Shaping an antibody Fv against a site-specific integrase

We start with an antibody Fv, a heavy and a light variable domain, whose loops sit across helices and a connecting loop of the target. That target is a site-specific integrase from Alphaproteobacteria, possibly just one domain of it.

Here is the target: MTEEKTTPLRERMIEDMRIRGIGDKAQKGHIRAIKDFAAFLGRSPDTATPEELRAYQLHMTNAGVTPSSFNARIIALRFFFGS

And here is the starting design: VH: QVQLVQSGAEVKKPGSSVKVSCKASGYTVLEYHTHWVRQAPGQGLEWIGWIFAELDDEEYNEKFKGKATITADESTNTAYMELSSLRSEDTAVYYCARPEGLIGLAYWGQGTLVTVSS VL: DIQMTQSPSTLSASVGDRVTITCRSSQSITYSNGESSLEWYQQKPGKAPKLLIYKGSNLASGVPARFSGSGSGTEFTLTISSLQPDDFATYYCFQTYNRKRTFGQGTKVEVK

Structure prediction before any mutation:
């Protein structure tokens, strides 16, 4: 049975959101934000450094991301990679 | 050492398909995006797309949507690119490449020649 | 999608010449902080491309200091300050602004 394979990172993200009671719509938004961050990095965000995370925040600001979109993406990043 | 080793050259008839492999060593294929790039004889480089298997994410050049399918197999640490409905214009060298963080495509496979002829 | 156009298509030069290659994008790929989502690659016949420049102006590891990148907005330049025999090759610009990528069509630098 391999029709719905997922990865350890994706599974952990979904589990963490369920533990925190995050609804389905917000979960999709969080996943998309992390996908976009990974596309920026070119690699797994799980091993991102604080400096790389800061570079991405500057990237979003510099690319003209709207204030509401920026805040939503920051919430997702802090949820998964905040300390 | 990071290394990408591609499958050997292929000779195909029009209308058939081909699946090129890109075996990664020195890292896990899940951890990095894998890009595919082609170069027809005497022509420039064309970006085909990328896959990031860790988040089940991918992106394609519009020109290759419906033509190319990029996949990855965690168990063999290998990325694949399949081309369908081959035409003579698909004759090219196909490369896989991996980025080095924010720096760019630092690691490239050796290339795979796919020849499509009647 | 972002289009990338290089000029010239072919350039004849001699060892010691200063060589300049231009790449133009169909929209700005430079962020407000001045960093550009642009890379330069070198390719020799029968070989895979080699990364030279990233973020518009940063030298990749092991790349000689005679290579430099400059420009912003929609116009970018790769410069080789004093051409060496090893530099006869084809050069490509590559944009990474969004999820999709685009190569320029290439510039061949050949012996005069």
């Amino acid at each position: 049975m391999t029709e719905e394979k997922t990865t350890p990172l994706r599974e952990r993200m979904i589990e963490d959101m369920r533990i925190r009671g995050i609804g389905d719509k917000a979960q999709k938004g969080h996943i998309r934000a992390i996908k976009d961050f990974a596309a920026f990095l070119g690699r797994s965000p799980d091993t991102a450094t604080p400096e790389e995370l800061r570079a991405y925040q500057l990237h979003m600001t510099n690319a003209g991301v709207t204030p509401s979109s920026f805040n939503a993406r920051i919430i997702a990043l802090r949820f998964f990679f905040g300390s | 050492q990071v290394q990408l080793v591609q499958s050997g050259a292929e000779v195909k008839k029009p209308g058939s398909s081909v699946k090129v492999s890109c075996k990664a060593s020195g890292y896990t294929v899940l951890e990095y995006h894998t890009h595919w790039v082609r170069q027809a004889p005497g022509q420039g480089l064309e970006w085909i797309g990328w896959i990031f298997a860790e988040l089940d994410d991918e992106e394609y050049n519009e020109k290759f949507k419906g033509k190319a399918t990029i996949t990855a197999d965690e168990s063999t640490n290998t990325a694949y690119m399949e081309l369908s409905s081959l035409r003579s214009e698909d004759t090219a060298v196909y490369y896989c490449a991996r980025p080095e963080g924010l720096i760019g495509l630092a690691y490239w496979g050796q290339g795979t020649l796919v020849t499509v002829s009647s | 999608d972002i289009q990338m156009t290089q000029s010239p298509s072919t350039l004849s030069a001699s060892v010691g010449d200063r060589v300049t290659i231009t790449c133009r994008s169909s929209q700005s790929i430079t962020y407000s902080n001045g960093e550009s989502s642009l890379e330069w690659y070198q390719q020799k016949p029968g070989k895979a491309p080699k990364l030279l420049i990233y973020k518009g102006s940063n030298l990749a590891s092991g790349v000689p200091a005679r290579f430099s990148g400059s420009g912003s907005g929609t116009e970018f330049t790769l410069t080789i300050s004093s051409l060496q025999p090893d530099d006869f090759a084809t050069y490509y610009c590559f944009q990474t602004y969004n999820r999709k990528r685009t190569f320029g069509q290439g510039t061949k630098v050949e012996v005069k």

Numbering runs sequentially along each chain, rather than by an antibody scheme. Every structure and every effect on binding comes from a computer prediction, and none has been measured.

The heavy chain holds the target's G42 to S44 loop, with heavy E31 and H33 making backbone hydrogen bonds to it and heavy F52 lying alongside. Heavy L55 rests against the target's L9, I34 and K35, and heavy L102 against its F40. On the light side, CDR-L1 meets the target's H59 and N62, while light R99 forms a salt bridge with target D36. Each design is built on the current lead and compared with it.

Heavy Y32H + heavy H33L + light S37Y is worth a look, because it improves predicted binding to the target. In CDR-H1, H32 leans on target R43 as the tyrosine did. Heavy L33 gives up the histidine's contact with target A38 and its side-chain hydrogen bond to G42, but stays against A39 and G42 and keeps the backbone bond. Light Y37 reaches target F40, where serine had no lasting contact. Elsewhere, light N33 meets target L58, and light Y97 and R101 bond to the backbone of target N62 and A39. A better seated light chain may explain the gain, though no single substitution can take the credit. All three go into the current lead.

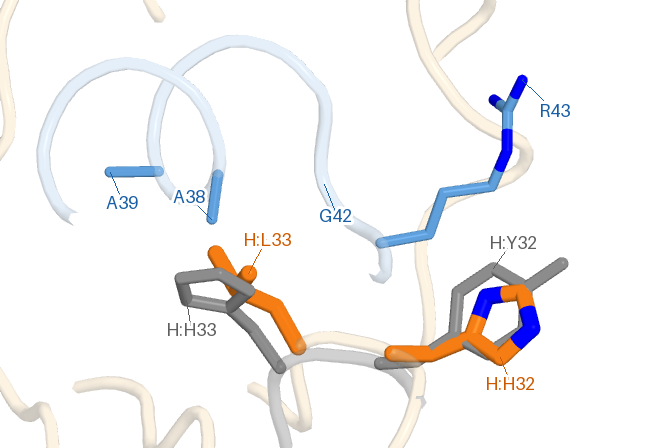
Heavy H33L and Y32H beside target A38, A39, G42 and R43, with old side chains gray, new ones orange and target residues blue. Throughout, dashed lines are the polar contacts of just the one model drawn; some don't hold up in repeat predictions, and the text doesn't count them.

Our model suggests that heavy F52D + L55Y + D56V severely hinders recognition of the target. The complex can no longer be placed reliably, so we can only reason from what these CDR-H2 residues do in the lead. F52 covers the target's A38 and R43 through P45, L55 meets L9, I34 and K35, and D56 bonds to the backbone of K5. Trading a ring for a small charge, enlarging the leucine and removing a hydrogen-bonding group could each hurt. We keep the lead.

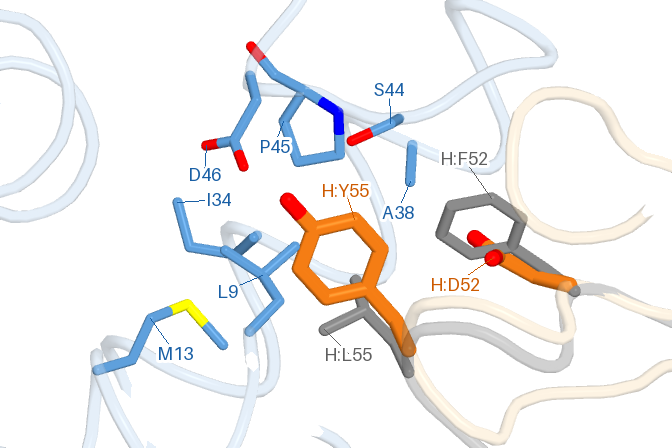
Heavy L55Y and F52D, laid onto the earlier design's pose, with target L9, M13, I34, A38, S44, P45 and D46.

For the heavy G101K variant, the predicted affinity declines sharply. This CDR-H3 glycine only grazes the target's L41 and R43, and with lysine the model finds no convincing arrangement. A long, positive side chain may be crowded here or repelled by R43, or the loop may need glycine's flexibility. The glycine stays.

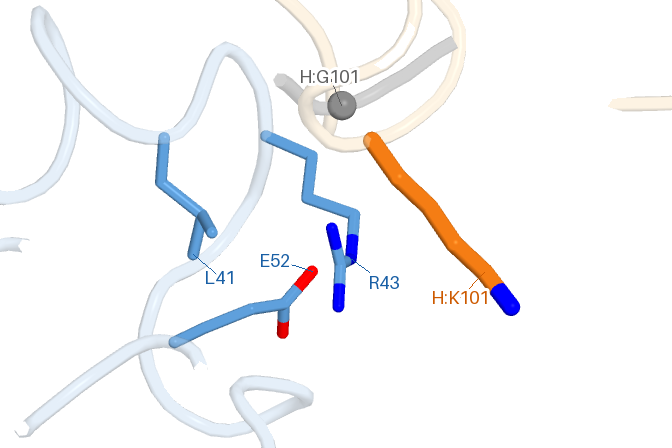
Heavy G101K near target L41, R43 and E52.

Light Y31D deserves a look, because it improves modelled binding. In the current lead, this CDR-L1 tyrosine touches the target's F40, L58, H59 and N62 and hydrogen-bonds to H59. Aspartate lets go of F40 and L58 but keeps the rest, and light Y97 now settles against H59 too. My inference is that a compact carboxylate suits the histidine and leaves room for its neighbours. Touching more of the target is not always an advantage. D31 joins the lead.

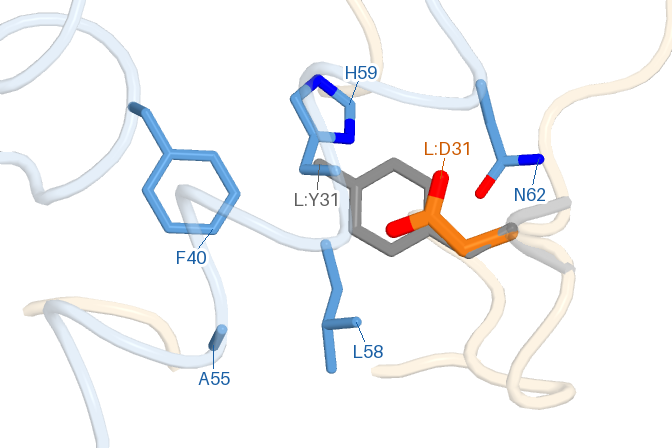
Light Y31D among target F40, A55, L58, H59 and N62.

Our model suggests that heavy E31S + heavy F52L + light Y37F hinders recognition. Heavy S31 preserves the backbone bond to target S44, and light F37 touches target F40 and H59 just as the tyrosine now does. The visible change is at heavy 52, where leucine retains only target R43 and loses A38, S44 and P45. Heavy L33, E54 and L55 also slip away from target A39, S44 and I34, respectively. Losing the broad ring is the likeliest cause, although it is not tested alone. The lead is unchanged.

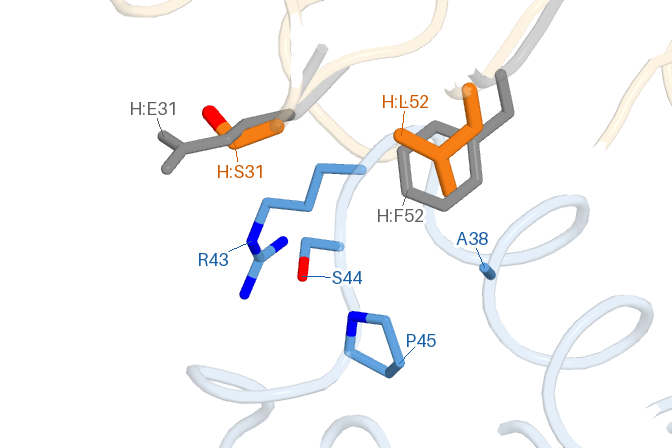
Heavy F52L and E31S with target A38, R43, S44 and P45.

With heavy H32Y + L33H + E54Y, the computed affinity falls steeply. No dependable complex emerges. The first two substitutions restore starting residues that once sat against the target's R43 and G42, so suspicion falls on the third. Heavy E54 touches target L9 and hydrogen-bonds to T7 and S44, and a bulky tyrosine may fit badly there. The reversions could contribute too, and we keep none of the three.

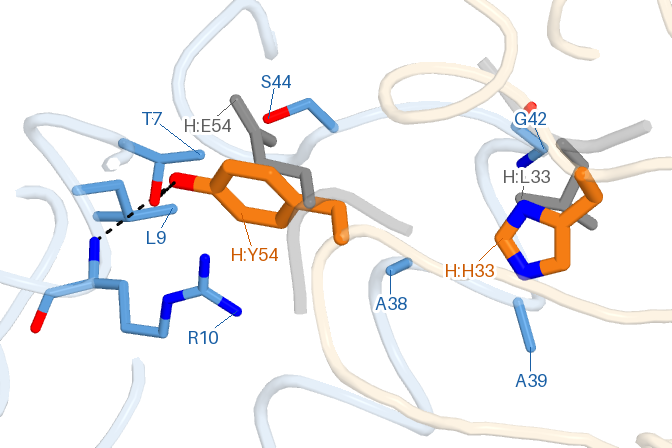
Heavy E54Y and L33H with target T7, L9, R10, A38, A39, G42 and S44.

Heavy L55Y + heavy L102I + light S32K is worth a look, because it greatly impairs predicted binding. The model cannot settle on a placement. In the lead, these residues hold separate sites on the target: heavy L55 at L9, I34 and K35, heavy L102 at F40 and L41, and light S32 through hydrogen bonds to N62. Tyrosine at heavy 55 has now appeared in two collapsed designs, which is suggestive, but both carry other changes. We stay with the lead.

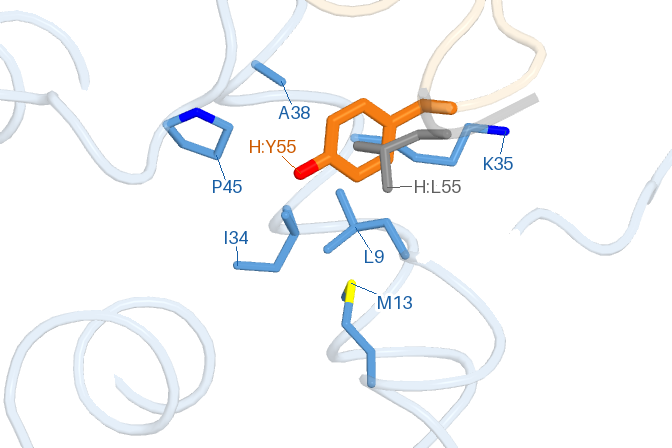
Heavy L55Y with target L9, M13, I34, K35, A38 and P45.

The model suggests that heavy F52I + light D31N + light R99Y strongly hinders recognition. With no trustworthy structure, we again look at what is given up: the ring against the target's R43 to P45 stretch, the negative charge beside its H59, and the salt bridge to its D36. Any of these could matter, and every replacement of heavy F52 so far has come in a poorer design. Nothing is carried forward.

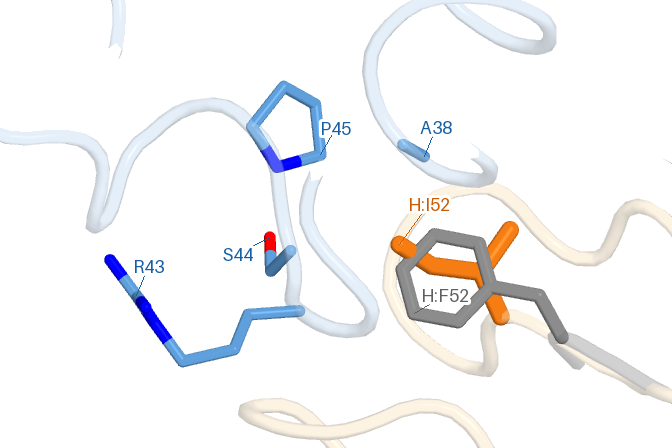
Heavy F52I with target A38, R43, S44 and P45.

For the heavy P99S variant, the predicted affinity declines. Proline in CDR-H3 sits snugly against target G42, whereas serine just brushes it. Glycine exposes the target's backbone, and the proline ring probably covers that spot well while also stiffening its own loop. We keep the proline.

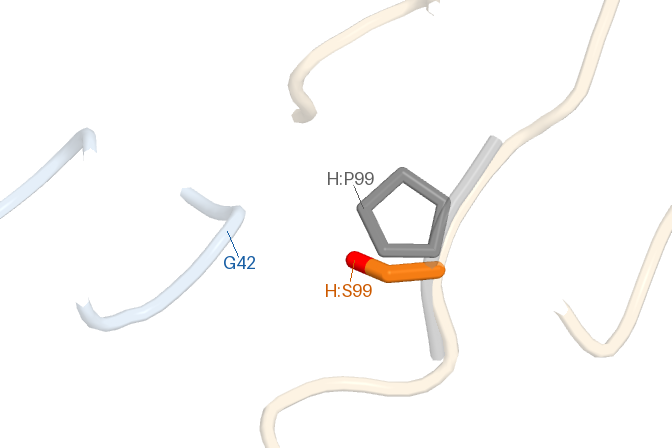
Heavy P99S next to target G42.

Heavy E54M merits a look, because it impairs modelled binding. Methionine retains the backbone hydrogen bond to target T7 and still touches L9 and S44. What disappears is the side-chain hydrogen bond to S44. That suggests filling this space is not enough, and that the serine favors a polar partner. Glutamate remains in the lead.

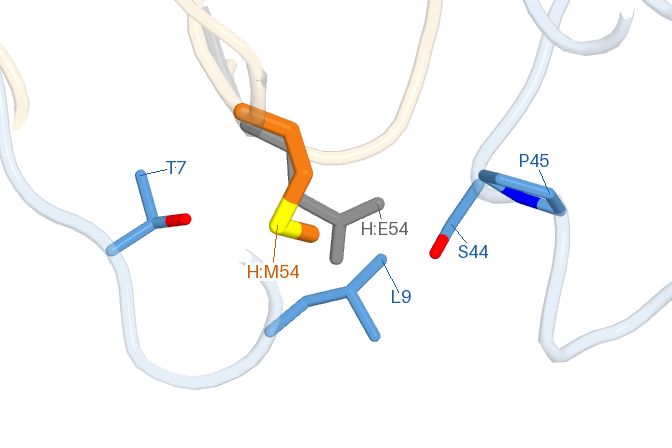
Heavy E54M with target T7, L9, S44 and P45.

Our model suggests that heavy L55H drastically hinders recognition. This one substitution is enough to leave the complex without a credible arrangement. Leucine lies against the target's L9, I34 and K35, a largely greasy patch where a flat, polar ring probably fits poorly. That reading also agrees with the designs carrying tyrosine here. Leucine stays.

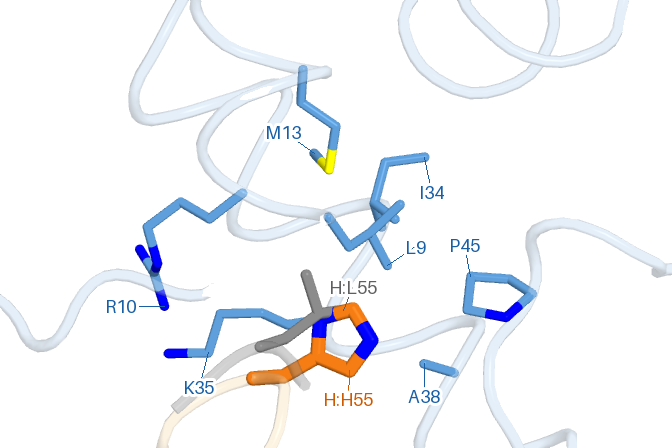
Heavy L55H with target L9, R10, M13, I34, K35, A38 and P45.

For heavy L102I on its own, the computed affinity drops. Isoleucine still touches target F40 and L41, and even adds a backbone hydrogen bond to L41. But the light chain shifts. Light S32 trades its bonds to target N62 for bonds to L58 and T61, and light D31 loses N62 as light Y97 moves against it. Branching nearer the backbone may alter how the whole Fv sits, at a cost the new contacts do not repay. We retain leucine.

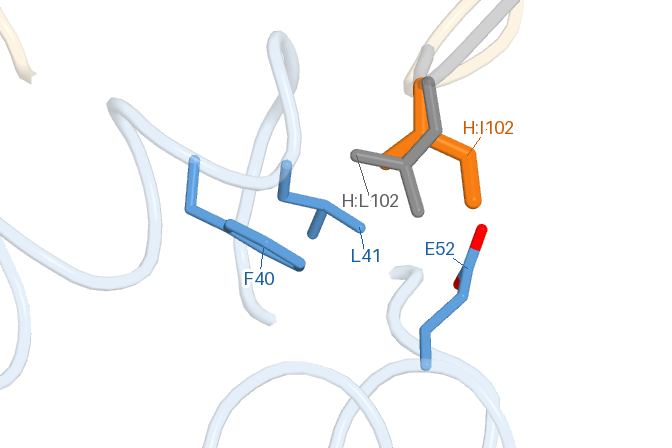
Heavy L102I with target F40, L41 and E52.

Heavy L30A + heavy E31H + light I29L is worth a look, because it improves predicted binding. Neither heavy 30 nor light 29 has a lasting target contact, before or after, and heavy H31 makes the same backbone bond to target S44 as glutamate did. The only gain is the hydrogen bond from heavy D56 to the backbone of target K5, which an earlier lead also had. The contacts do not really explain this result, though subtle changes in loop shape or charge might. All three enter the current lead.

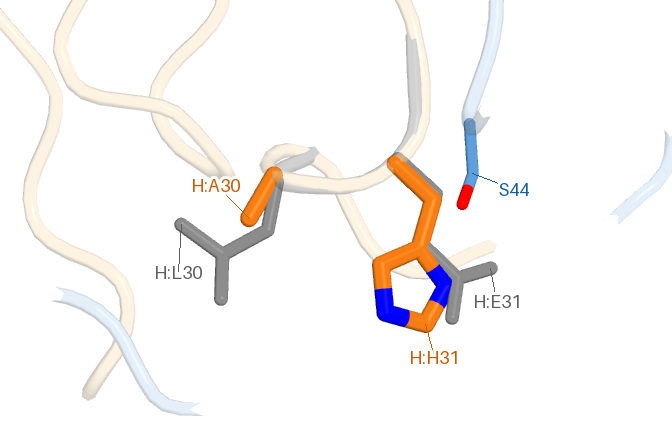
Heavy E31H and L30A near target S44.

The model suggests that heavy D57S + light S32Q + light R99D hinders recognition. Heavy S57 still touches target K35, but light Q32 loses the hydrogen bonds to target N62. In CDR-L3, D99 lies against target D36 and A39, turning a salt bridge into a meeting of negative charges. Heavy W50, E58 and E59 pick up contacts with target K35, including a salt bridge, while heavy E54 loosens from S44 and heavy D56 loses its bond to K5. Repulsion and lost hydrogen bonds plausibly outweigh the gains. The lead stands.

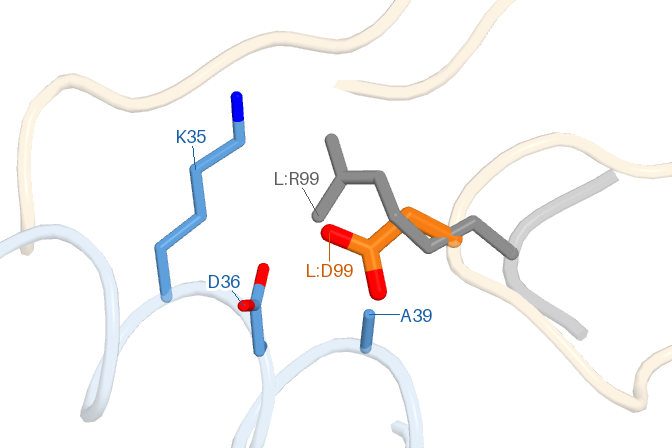
Light R99D with target K35, D36 and A39.

For the heavy D56W + light Y97R + light R101K variant, the predicted affinity declines sharply. Heavy W56 leaves target K5 for R10. Light R97 holds on to target H59 but loses A63 and the bond to the N62 backbone, and the shorter light K101 no longer bonds to the backbone of target A39. Light S32 gains a bond to target L58, but light D31 loses its bond to H59, and heavy E54 pulls back from T7 and S44. Several anchors go together, so we cannot blame one substitution, and we keep none.

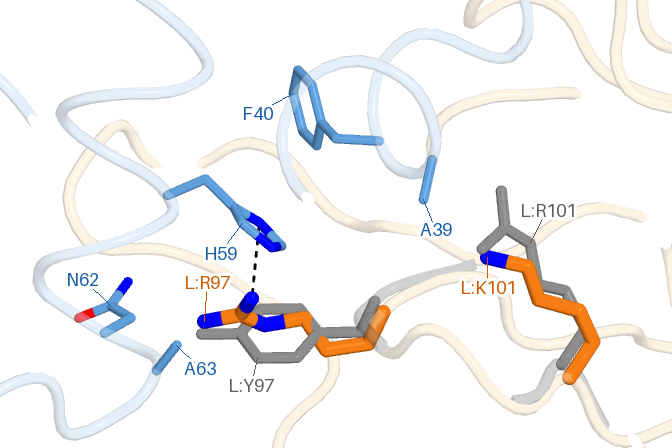
Light Y97R and R101K with target A39, F40, H59, N62 and A63.

The best design overall therefore carries heavy L30A + E31H + Y32H + H33L and light I29L + Y31D + S37Y. It is predicted to bind far better than the start, and the model is confident of its interface.

Here is its sequence: VH: QVQLVQSGAEVKKPGSSVKVSCKASGYTVAHHLTHWVRQAPGQGLEWIGWIFAELDDEEYNEKFKGKATITADESTNTAYMELSSLRSEDTAVYYCARPEGLIGLAYWGQGTLVTVSS VL: DIQMTQSPSTLSASVGDRVTITCRSSQSLTDSNGESYLEWYQQKPGKAPKLLIYKGSNLASGVPARFSGSGSGTEFTLTISSLQPDDFATYYCFQTYNRKRTFGQGTKVEVK

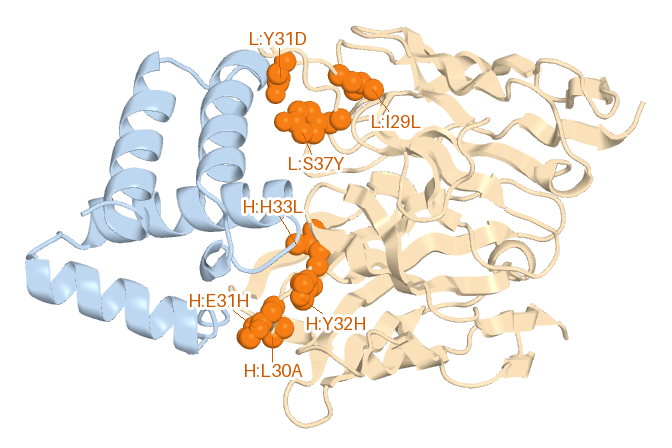
The whole final complex, with the target pale blue, the binder pale orange and the side chains that differ from the start as orange spheres.

So what does this target want? The clearest lessons come from single substitutions. The predictions favor leucine at heavy 55 against target L9 and I34, and at heavy 102 against target F40 and L41. They favor a hydrogen-bonding glutamate at heavy 54 for target S44, despite the like charge of D46 nearby, along with proline at heavy 99 over target G42, glycine at heavy 101, and a compact aspartate at light 31 beside target H59.

Less directly, they favor aromatic rings at heavy 52 along the target's loop and at light 37 against its F40, with heavy 31 and 33 holding that loop through backbone bonds. They also favor keeping the polar anchors: heavy D56 for target K5, light S32 and Y97 for N62, light R99 for D36, and light R101 for A39. They argue against polar rings at heavy 55, lysine at heavy 101, a negative charge facing target D36, and assuming that even a leucine-to-isoleucine swap is harmless.